# Mutating a minibinder against ornithine aminotransferase

Target, ornithine aminotransferase: MLVIKPGQHGSTFGGYPLACAVSKASLEVIQEENLAQRSFVLGEKFRTALRNIQHPMLKLVRGKGLLNAIVVEPKNGYEAWDICLKLKDKGVLCKPTHRHIIRLAPPLVITEDQLMEVTDIINSVFNEI

Starting binder: ESLEELTLRVARKYGKTEEEAIFLMYEVMHLLDEDYESDEEEYDRLYEKYKDSEELDRAYDKVLDKVMELQ

Predicted starting complex, target first:
Amino acid sequence: MLVIKPGQHGSTFGGYPLACAVSKASLEVIQEENLAQRSFVLGEKFRTALRNIQHPMLKLVRGKGLLNAIVVEPKNGYEAWDICLKLKDKGVLCKPTHRHIIRLAPPLVITEDQLMEVTDIINSVFNEI
Amino acid sequence: ESLEELTLRVARKYGKTEEEAIFLMYEVMHLLDEDYESDEEEYDRLYEKYKDSEELDRAYDKVLDKVMELQ
Repeated sequence: MLVIKPGQHGSTFGGYPLACAVSKASLEVIQEENLAQRSFVLGEKFRTALRNIQHPMLKLVRGKGLLNAIVVEPKNGYEAWDICLKLKDKGVLCKPTHRHIIRLAPPLVITEDQLMEVTDIINSVFNEI
Repeated sequence: ESLEELTLRVARKYGKTEEEAIFLMYEVMHLLDEDYESDEEEYDRLYEKYKDSEELDRAYDKVLDKVMELQ
């Protein structure tokens, strides 16, 4: 069992030196629940922003937490591969799964500002096609 | 029990037929596992048959939620 030393963080990870003299496993469970809730909240914001994109190719937005996908239908000579290439050119790396699914799994450490920037980039790509 | 087996077992609760359950399992697995490889010909056929089903789209959400809970 590890005891988190006083003063090294003051964050959620180790914030209460003597109060955190409860077992390390108990502290780790609380931190995992906070990260799960953070992922849920950020994921809801992400999918809401994606669902506001008005484009005939964008059929569905799916996912839970930070694990997401969009379902696209080919239109105007574009398909999922083309969208992924345009996203890559703008710095968003994603992979089409089959020809109509684009998996979008932002890292757990993403900030809200970064996440909303990703949605803006996705919207911009759809506006070009 | 593999993730695929778990997902199919859950999908059977929400699809009305085995075919619908297999489709739901493929759809959820494509999200859950970046490297998942469904049977391409079968999946393409099922996708074309079911892609506009609002009922199965709602079922997808329930299957995803339950599988992630059981993991």

All structures and binding outcomes described here were computed, not measured.

## E27R and S38P

The binder's Glu27, in helix 2, formed a salt bridge with target Arg62, and its loop residue Ser38 hydrogen-bonded to target His98. Replacing both made the modelled interaction far weaker. No reliable complex emerged, perhaps because arginine faced a like charge and proline lacked serine's hydroxyl.

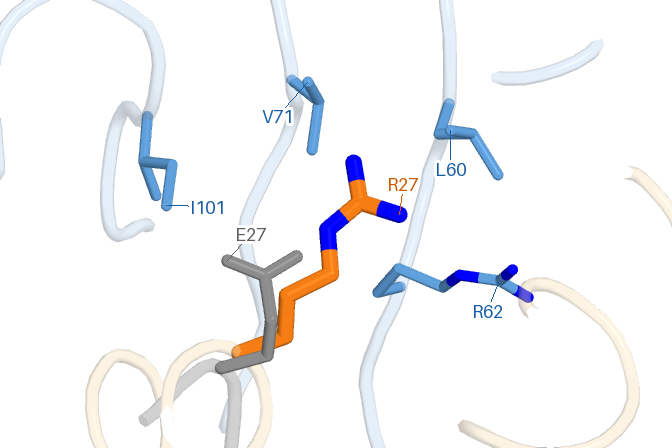
E27R (old side chain gray, new orange) is shown with target Leu60, Arg62, Val71 and Ile101 (blue). Throughout, dashed lines are the polar contacts of just the one model drawn; the text goes by what most predictions agree on, which may be fewer bonds.

## E34P and Y43H

Binder Glu34, in a loop, paired with target Arg103, while Tyr43 in helix 3 lay against target His98 and His100, hydrogen-bonding to the latter. The calculation favored this variant, which became the best design so far.

Pro34 rested on Arg103 and made a backbone hydrogen bond to target Lys95. His43 still touched both histidines, and binder Glu27 gained packing and a hydrogen bond with His100. A stiffer loop or a smaller ring may have improved the fit.

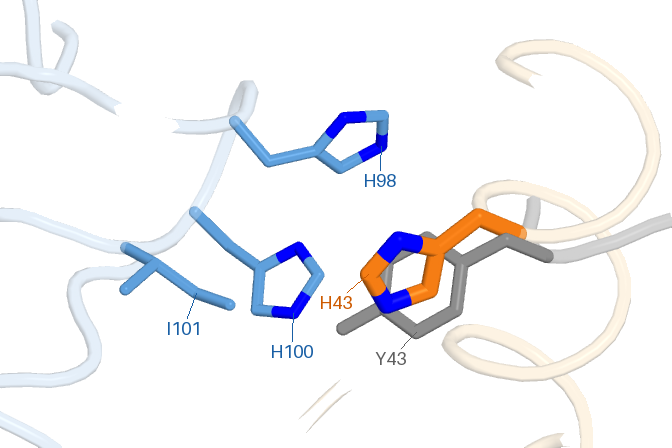
Y43H is shown with target His98, His100 and Ile101.

## D35N and Y60W

The binder's loop residue Asp35 formed a salt bridge with target Lys95, and Tyr60 in helix 4 leaned on target Arg62. The predicted effect was neutral, and neither mutation was kept. Asn35 hydrogen-bonded to Lys95 and Trp60 also reached target Gly63, but losses of packing elsewhere may have offset any gain.

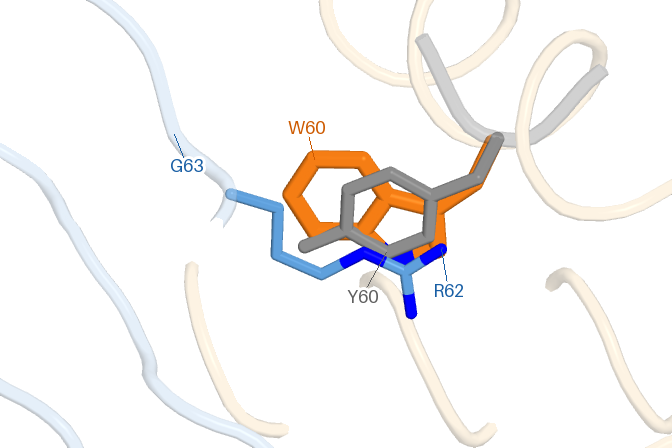
Y60W is shown with target Arg62 and Gly63.

## D57M and Y60L

In binder helix 4, Asp57 touched target Leu60 and paired with target Arg62, which Tyr60 also contacted. This variant was strongly disfavored by the calculation. Its placement was uncertain, possibly because Arg62 lost an acidic partner and an aromatic neighbor together.

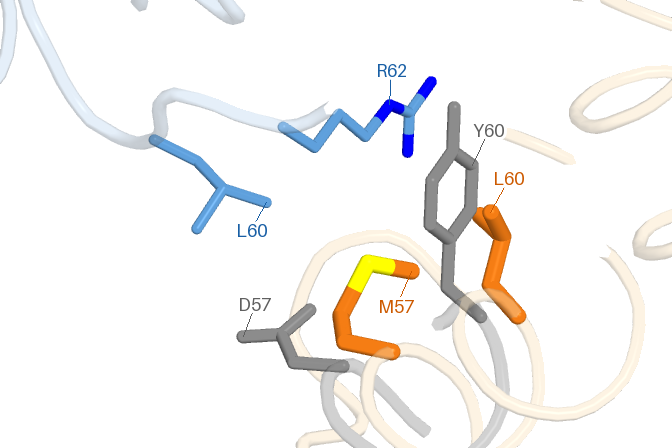
D57M and Y60L are shown with target Leu60 and Arg62.

## L31R and E40P

Binder Leu31, in helix 2, nestled against target Leu67, Asn68 and Ala69, its backbone hydrogen-bonding to target Arg103. Glu40 in binder helix 3 touched target His98. The predicted effect was strongly negative, with no dependable binding mode. Arginine probably suited the largely nonpolar patch poorly, and proline may have disturbed the helix.

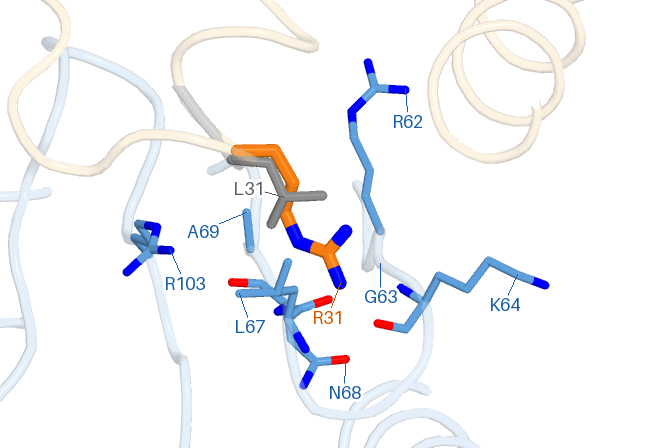
L31R, overlaid on the earlier design's pose, is shown with target Arg62, Leu67, Asn68, Ala69 and Arg103.

## E27F and M68R

Binder Glu27 linked target Arg62 and His100, while Met68 in helix 4 lay against target Lys64. The variant was expected to be a much weaker binder and could not be placed reliably. Phenylalanine could not supply Glu27's polar bonds, and the new arginine may have repelled Lys64.

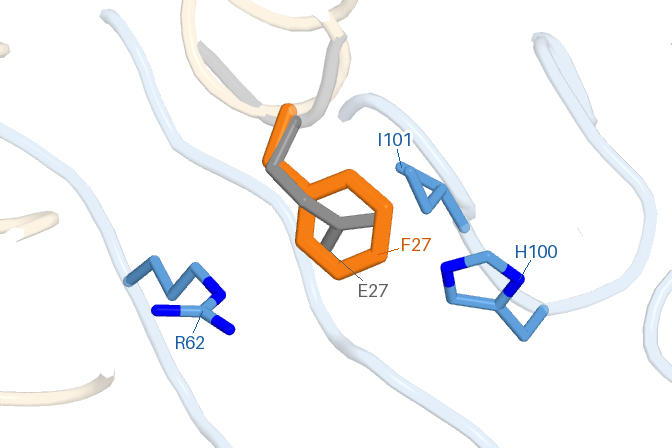
E27F, overlaid on the earlier design's pose, is shown with target Arg62, His100 and Ile101.

## L31Q and P34W

Binder Leu31 covered the target's Leu67–Ala69 patch, and Pro34 contacted target Lys95 and Arg103. With both replaced, the modelled interaction weakened sharply and its geometry was unresolved. A polar amide on the patch, or a bulky ring in the loop, could have been responsible.

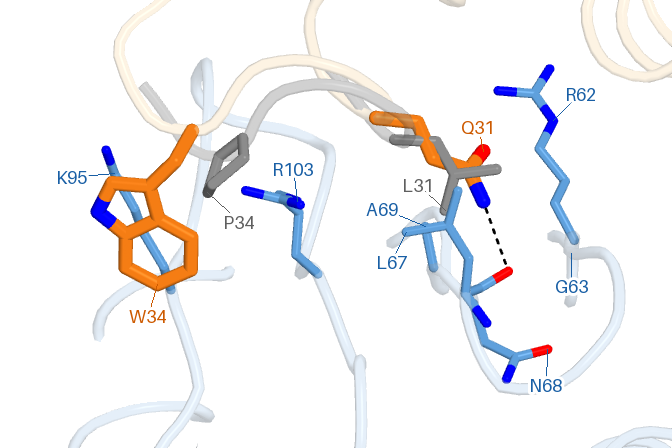
L31Q and P34W are shown with target Leu67, Asn68, Ala69, Lys95 and Arg103.

## L3R, H30N, H43Y and K66T

His30 in binder helix 2 touched target Thr97, His98 and Ile101 and hydrogen-bonded to the Thr97 backbone. Binder His43 met target His98 and His100, whereas Leu3 and Lys66 had no lasting target contacts. The calculation disfavored the combination.

Asn30 retained only Ile101. The restored Tyr43 touched both histidines and Ile101, but binder Glu27 lost His100. Reduced contact at positions 27 and 30 plausibly contributed.

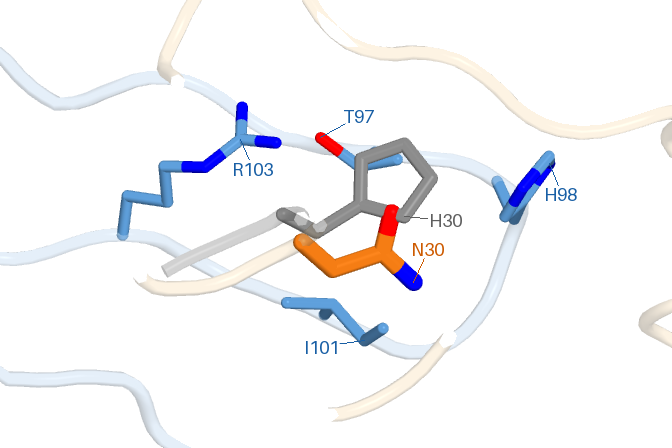
H30N is shown with target Thr97, His98, Ile101 and Arg103.

## L31A, L32W, D44T and K51W

Binder Leu31 sat on the target's Leu67 patch, which neighboring Leu32 only grazed. Binder Asp44 in helix 3 bonded to target His98 and Arg99, and loop residue Lys51 touched target Lys59 and paired with target Glu73. Predicted binding fell steeply, leaving no credible pose. Shrinking Leu31 and removing two salt bridges may each have been costly.

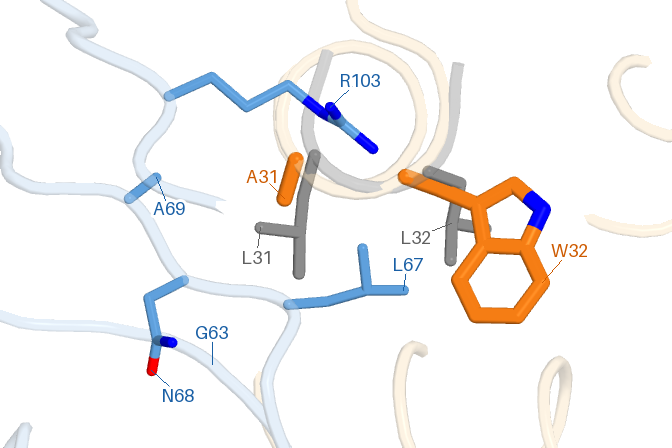
L31A and L32W, overlaid on the earlier design's pose, are shown with target Leu67, Asn68, Ala69 and Arg103.

## H30Q and L31Q

The binder's adjacent His30 and Leu31 contacted the target around Thr97 and Leu67, respectively. Two glutamines here had a strongly negative predicted effect. The model found no settled arrangement, suggesting that flexible amides substituted poorly for the ring, the hydrocarbon side chain or both.

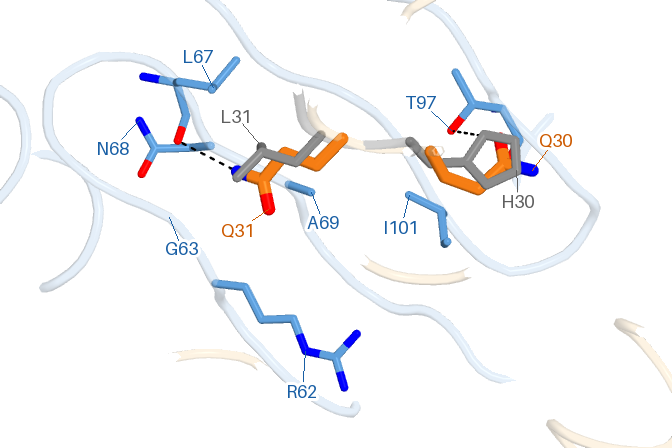
L31Q and H30Q are shown with target Leu67, Asn68, Ala69, Thr97 and Ile101.

## E27L and L31F

Binder Glu27 bonded to target Arg62 and His100, one helical turn from Leu31 on the target's Leu67 patch. The calculation heavily disfavored this pair, yielding no trustworthy complex. Added hydrophobicity apparently could not compensate for a lost charge or an altered shape.

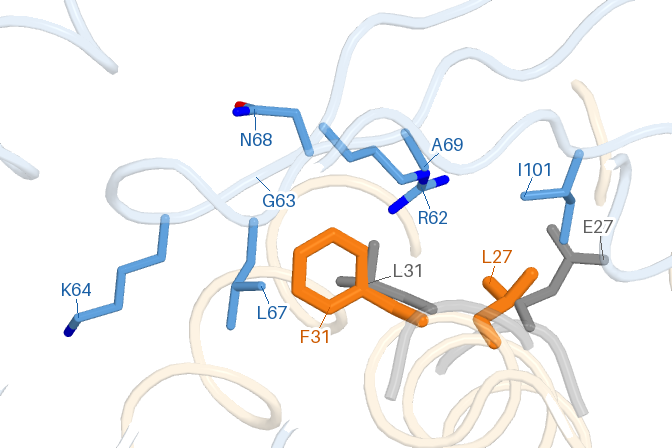
L31F and E27L are shown with target Arg62, Leu67, Asn68, Ala69 and Ile101.

## H30D and L31F

Binder His30 lay against target Thr97, His98 and Ile101, with Leu31 alongside on target Leu67. A far weaker binder was expected from these mutations, and its position remained uncertain. Aspartate may have been too short to replace the ring, and phenylalanine too broad for leucine's place.

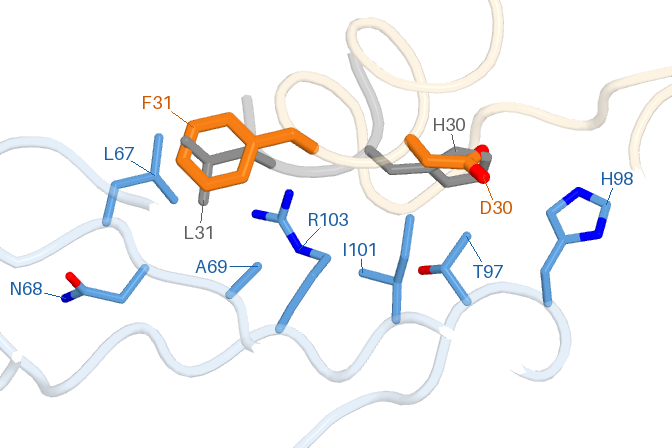
L31F and H30D are shown with target Leu67, Ala69, Thr97, His98 and Ile101.

## E27F and L31H

Rings replaced binder Glu27, the partner of target Arg62 and His100, and binder Leu31, which covered target Leu67–Ala69. The modelled interaction became much weaker, without a well-defined pose. The likely costs were again a missing salt bridge and poorer nonpolar packing.

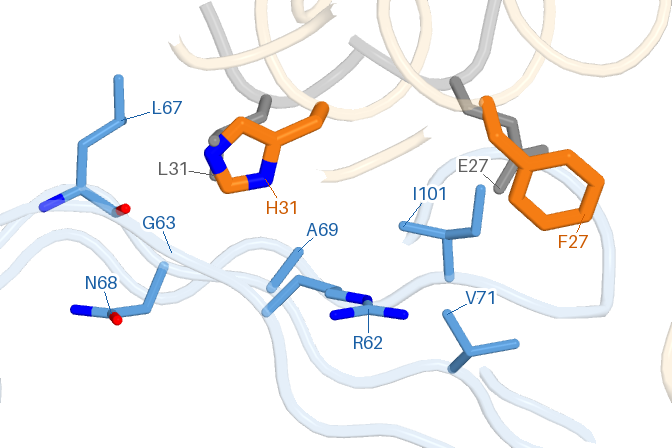
L31H and E27F are shown with target Arg62, Leu67, Asn68, Ala69 and Ile101.

## L31I, L32M, P34K and Y47E

Binder Leu31, Leu32 and Pro34 lined the region around target Leu67 and Arg103. Tyr47 in binder helix 3 touched target Val71, Glu73 and His100, hydrogen-bonding to Glu73. The set was strongly disfavored, and no convincing complex was predicted. Glu47 could have repelled Glu73, and Lys34 the target's Lys95 and Arg103, so isoleucine's own effect remained unknown.

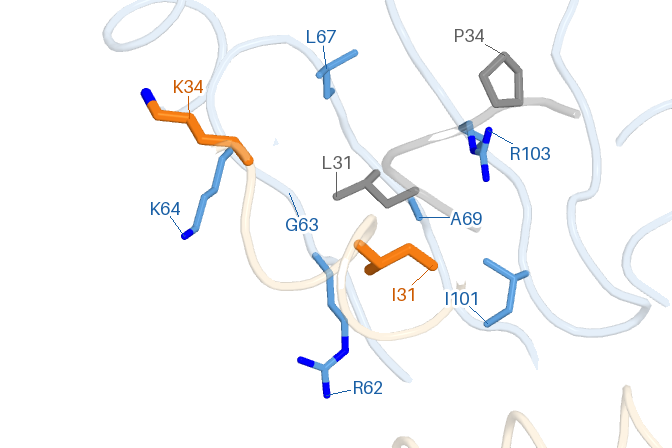
L31I and P34K are shown with target Arg62, Leu67, Ala69 and Arg103.

## L31F and D57N

Binder Leu31 occupied the target's Leu67 patch, while binder Asp57 touched target Leu60 and paired with Arg62. The predicted effect was large and negative.

Phe31 kept leucine's contacts and added target Gly63, and Asn57 hydrogen-bonded to Arg62. However, binder Glu27 also lost its salt bridge to Arg62, and some packing disappeared elsewhere. The larger ring may have shifted the binder.

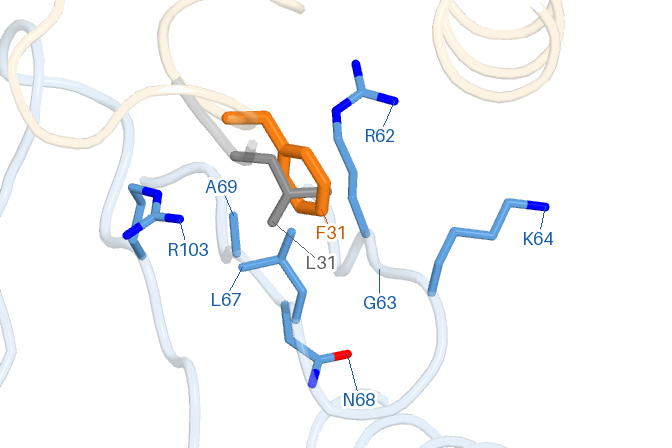
L31F is shown with target Arg62, Gly63, Leu67, Asn68, Ala69 and Arg103.

## E37K and D57N

The binder's loop residue Glu37 had no lasting target contact, and Asp57 again began against target Leu60 and Arg62. The modelled interaction grew stronger, making this the best design so far.

Lys37 formed no stable contact, and Asn57 kept only Leu60. Binder His30 gained a hydrogen bond to target Thr97, and binder Lys51 added packing with target Glu73, although these shifts did not clearly explain the gain. The salt bridge at position 57 was evidently dispensable, which implicated Phe31 in the preceding result.

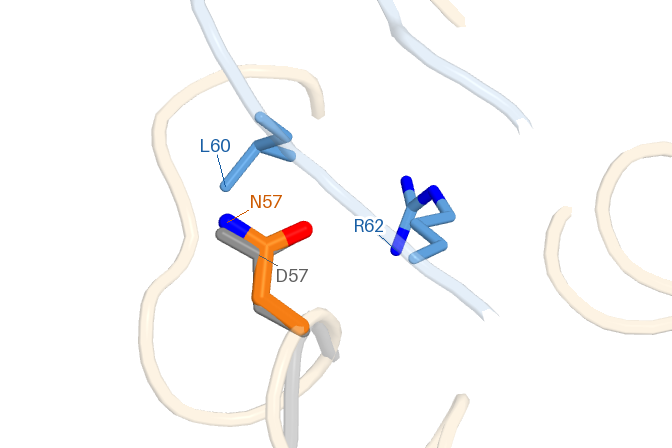
D57N is shown with target Leu60 and Arg62.

## K13R, F23Y, V28I and E69A

None of the binder's Lys13 (helix 1), Phe23 and Val28 (helix 2) or Glu69 (helix 4) consistently touched the target. The predicted effect was positive, and all four mutations were carried forward. Only Tyr23 reached the target, brushing Arg62, while binder His30 lost its newly gained hydrogen bond. The contacts did not account for the improvement.

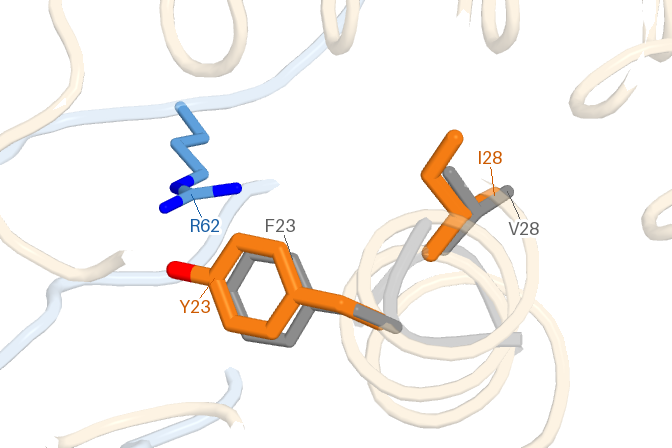
F23Y and V28I are shown with target Arg62.

## L31M and P34N

Binder Leu31 lay on target Leu67–Ala69, and Pro34 met target Lys95 and Arg103. This variant was expected to be a weaker binder and was set aside. Both new residues preserved the old contacts, and Met31 added target Gly63. Lost contacts therefore offered no explanation, though greater flexibility may have carried a cost.

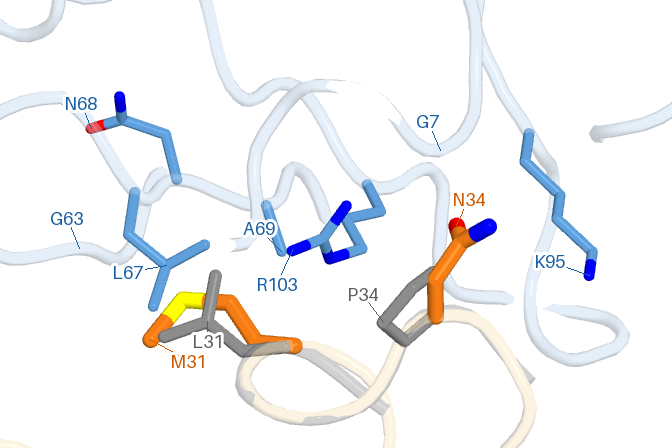
L31M and P34N are shown with target Gly63, Leu67, Asn68, Ala69, Lys95 and Arg103.

## The resulting design

The best design overall carried K13R, F23Y, V28I, E34P, E37K, Y43H, D57N and E69A. Its interface was modelled with confidence, and it was expected to be a far stronger binder than the starting design.

Final binder: ESLEELTLRVARRYGKTEEEAIYLMYEIMHLLDPDYKSDEEEHDRLYEKYKDSEELNRAYDKVLDKVMALQ

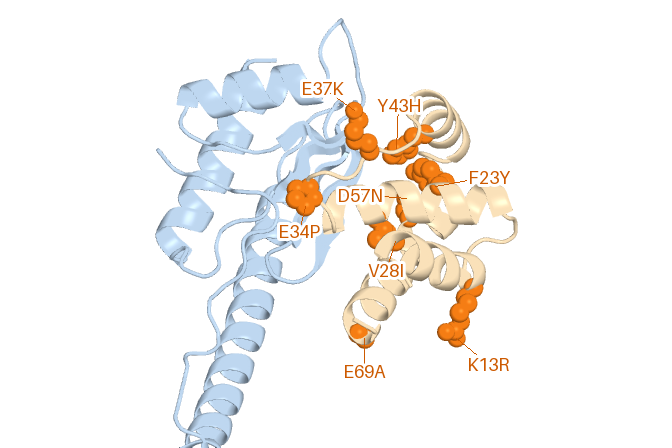
The final complex is shown with the target pale blue, the binder pale orange and the mutated side chains as orange spheres.

## What the target wants from a binder

The predictions favored three side chains on binder helix 2: glutamate at 27 for target Arg62 and His100, histidine at 30 for target Thr97, His98 and Ile101, and leucine at 31 for target Leu67–Ala69. Every variant that changed one of them was disfavored, although mutations always came in groups, so no single effect was isolated.

Around this core, the favored design placed proline at 34 against target Arg103, histidine at 43 beside target His98 and His100, and tyrosine at 47 against target Val71 and Glu73. Binder Asp35, Lys51, Asp52 and Asp65 complemented the target's Lys95, Glu73, Lys59 and Lys64, respectively. In helix 4, an aromatic ring at 60 lay against target Arg62, Leu64 and Met68 supplied nonpolar packing on target Lys64, and position 57 accepted a neutral amide.

The calculations argued against removing the acid at 27, trading the ring at 30 for an amide or acid, changing the size or polarity of Leu31, and adding positive charge next to the target's arginines and lysines.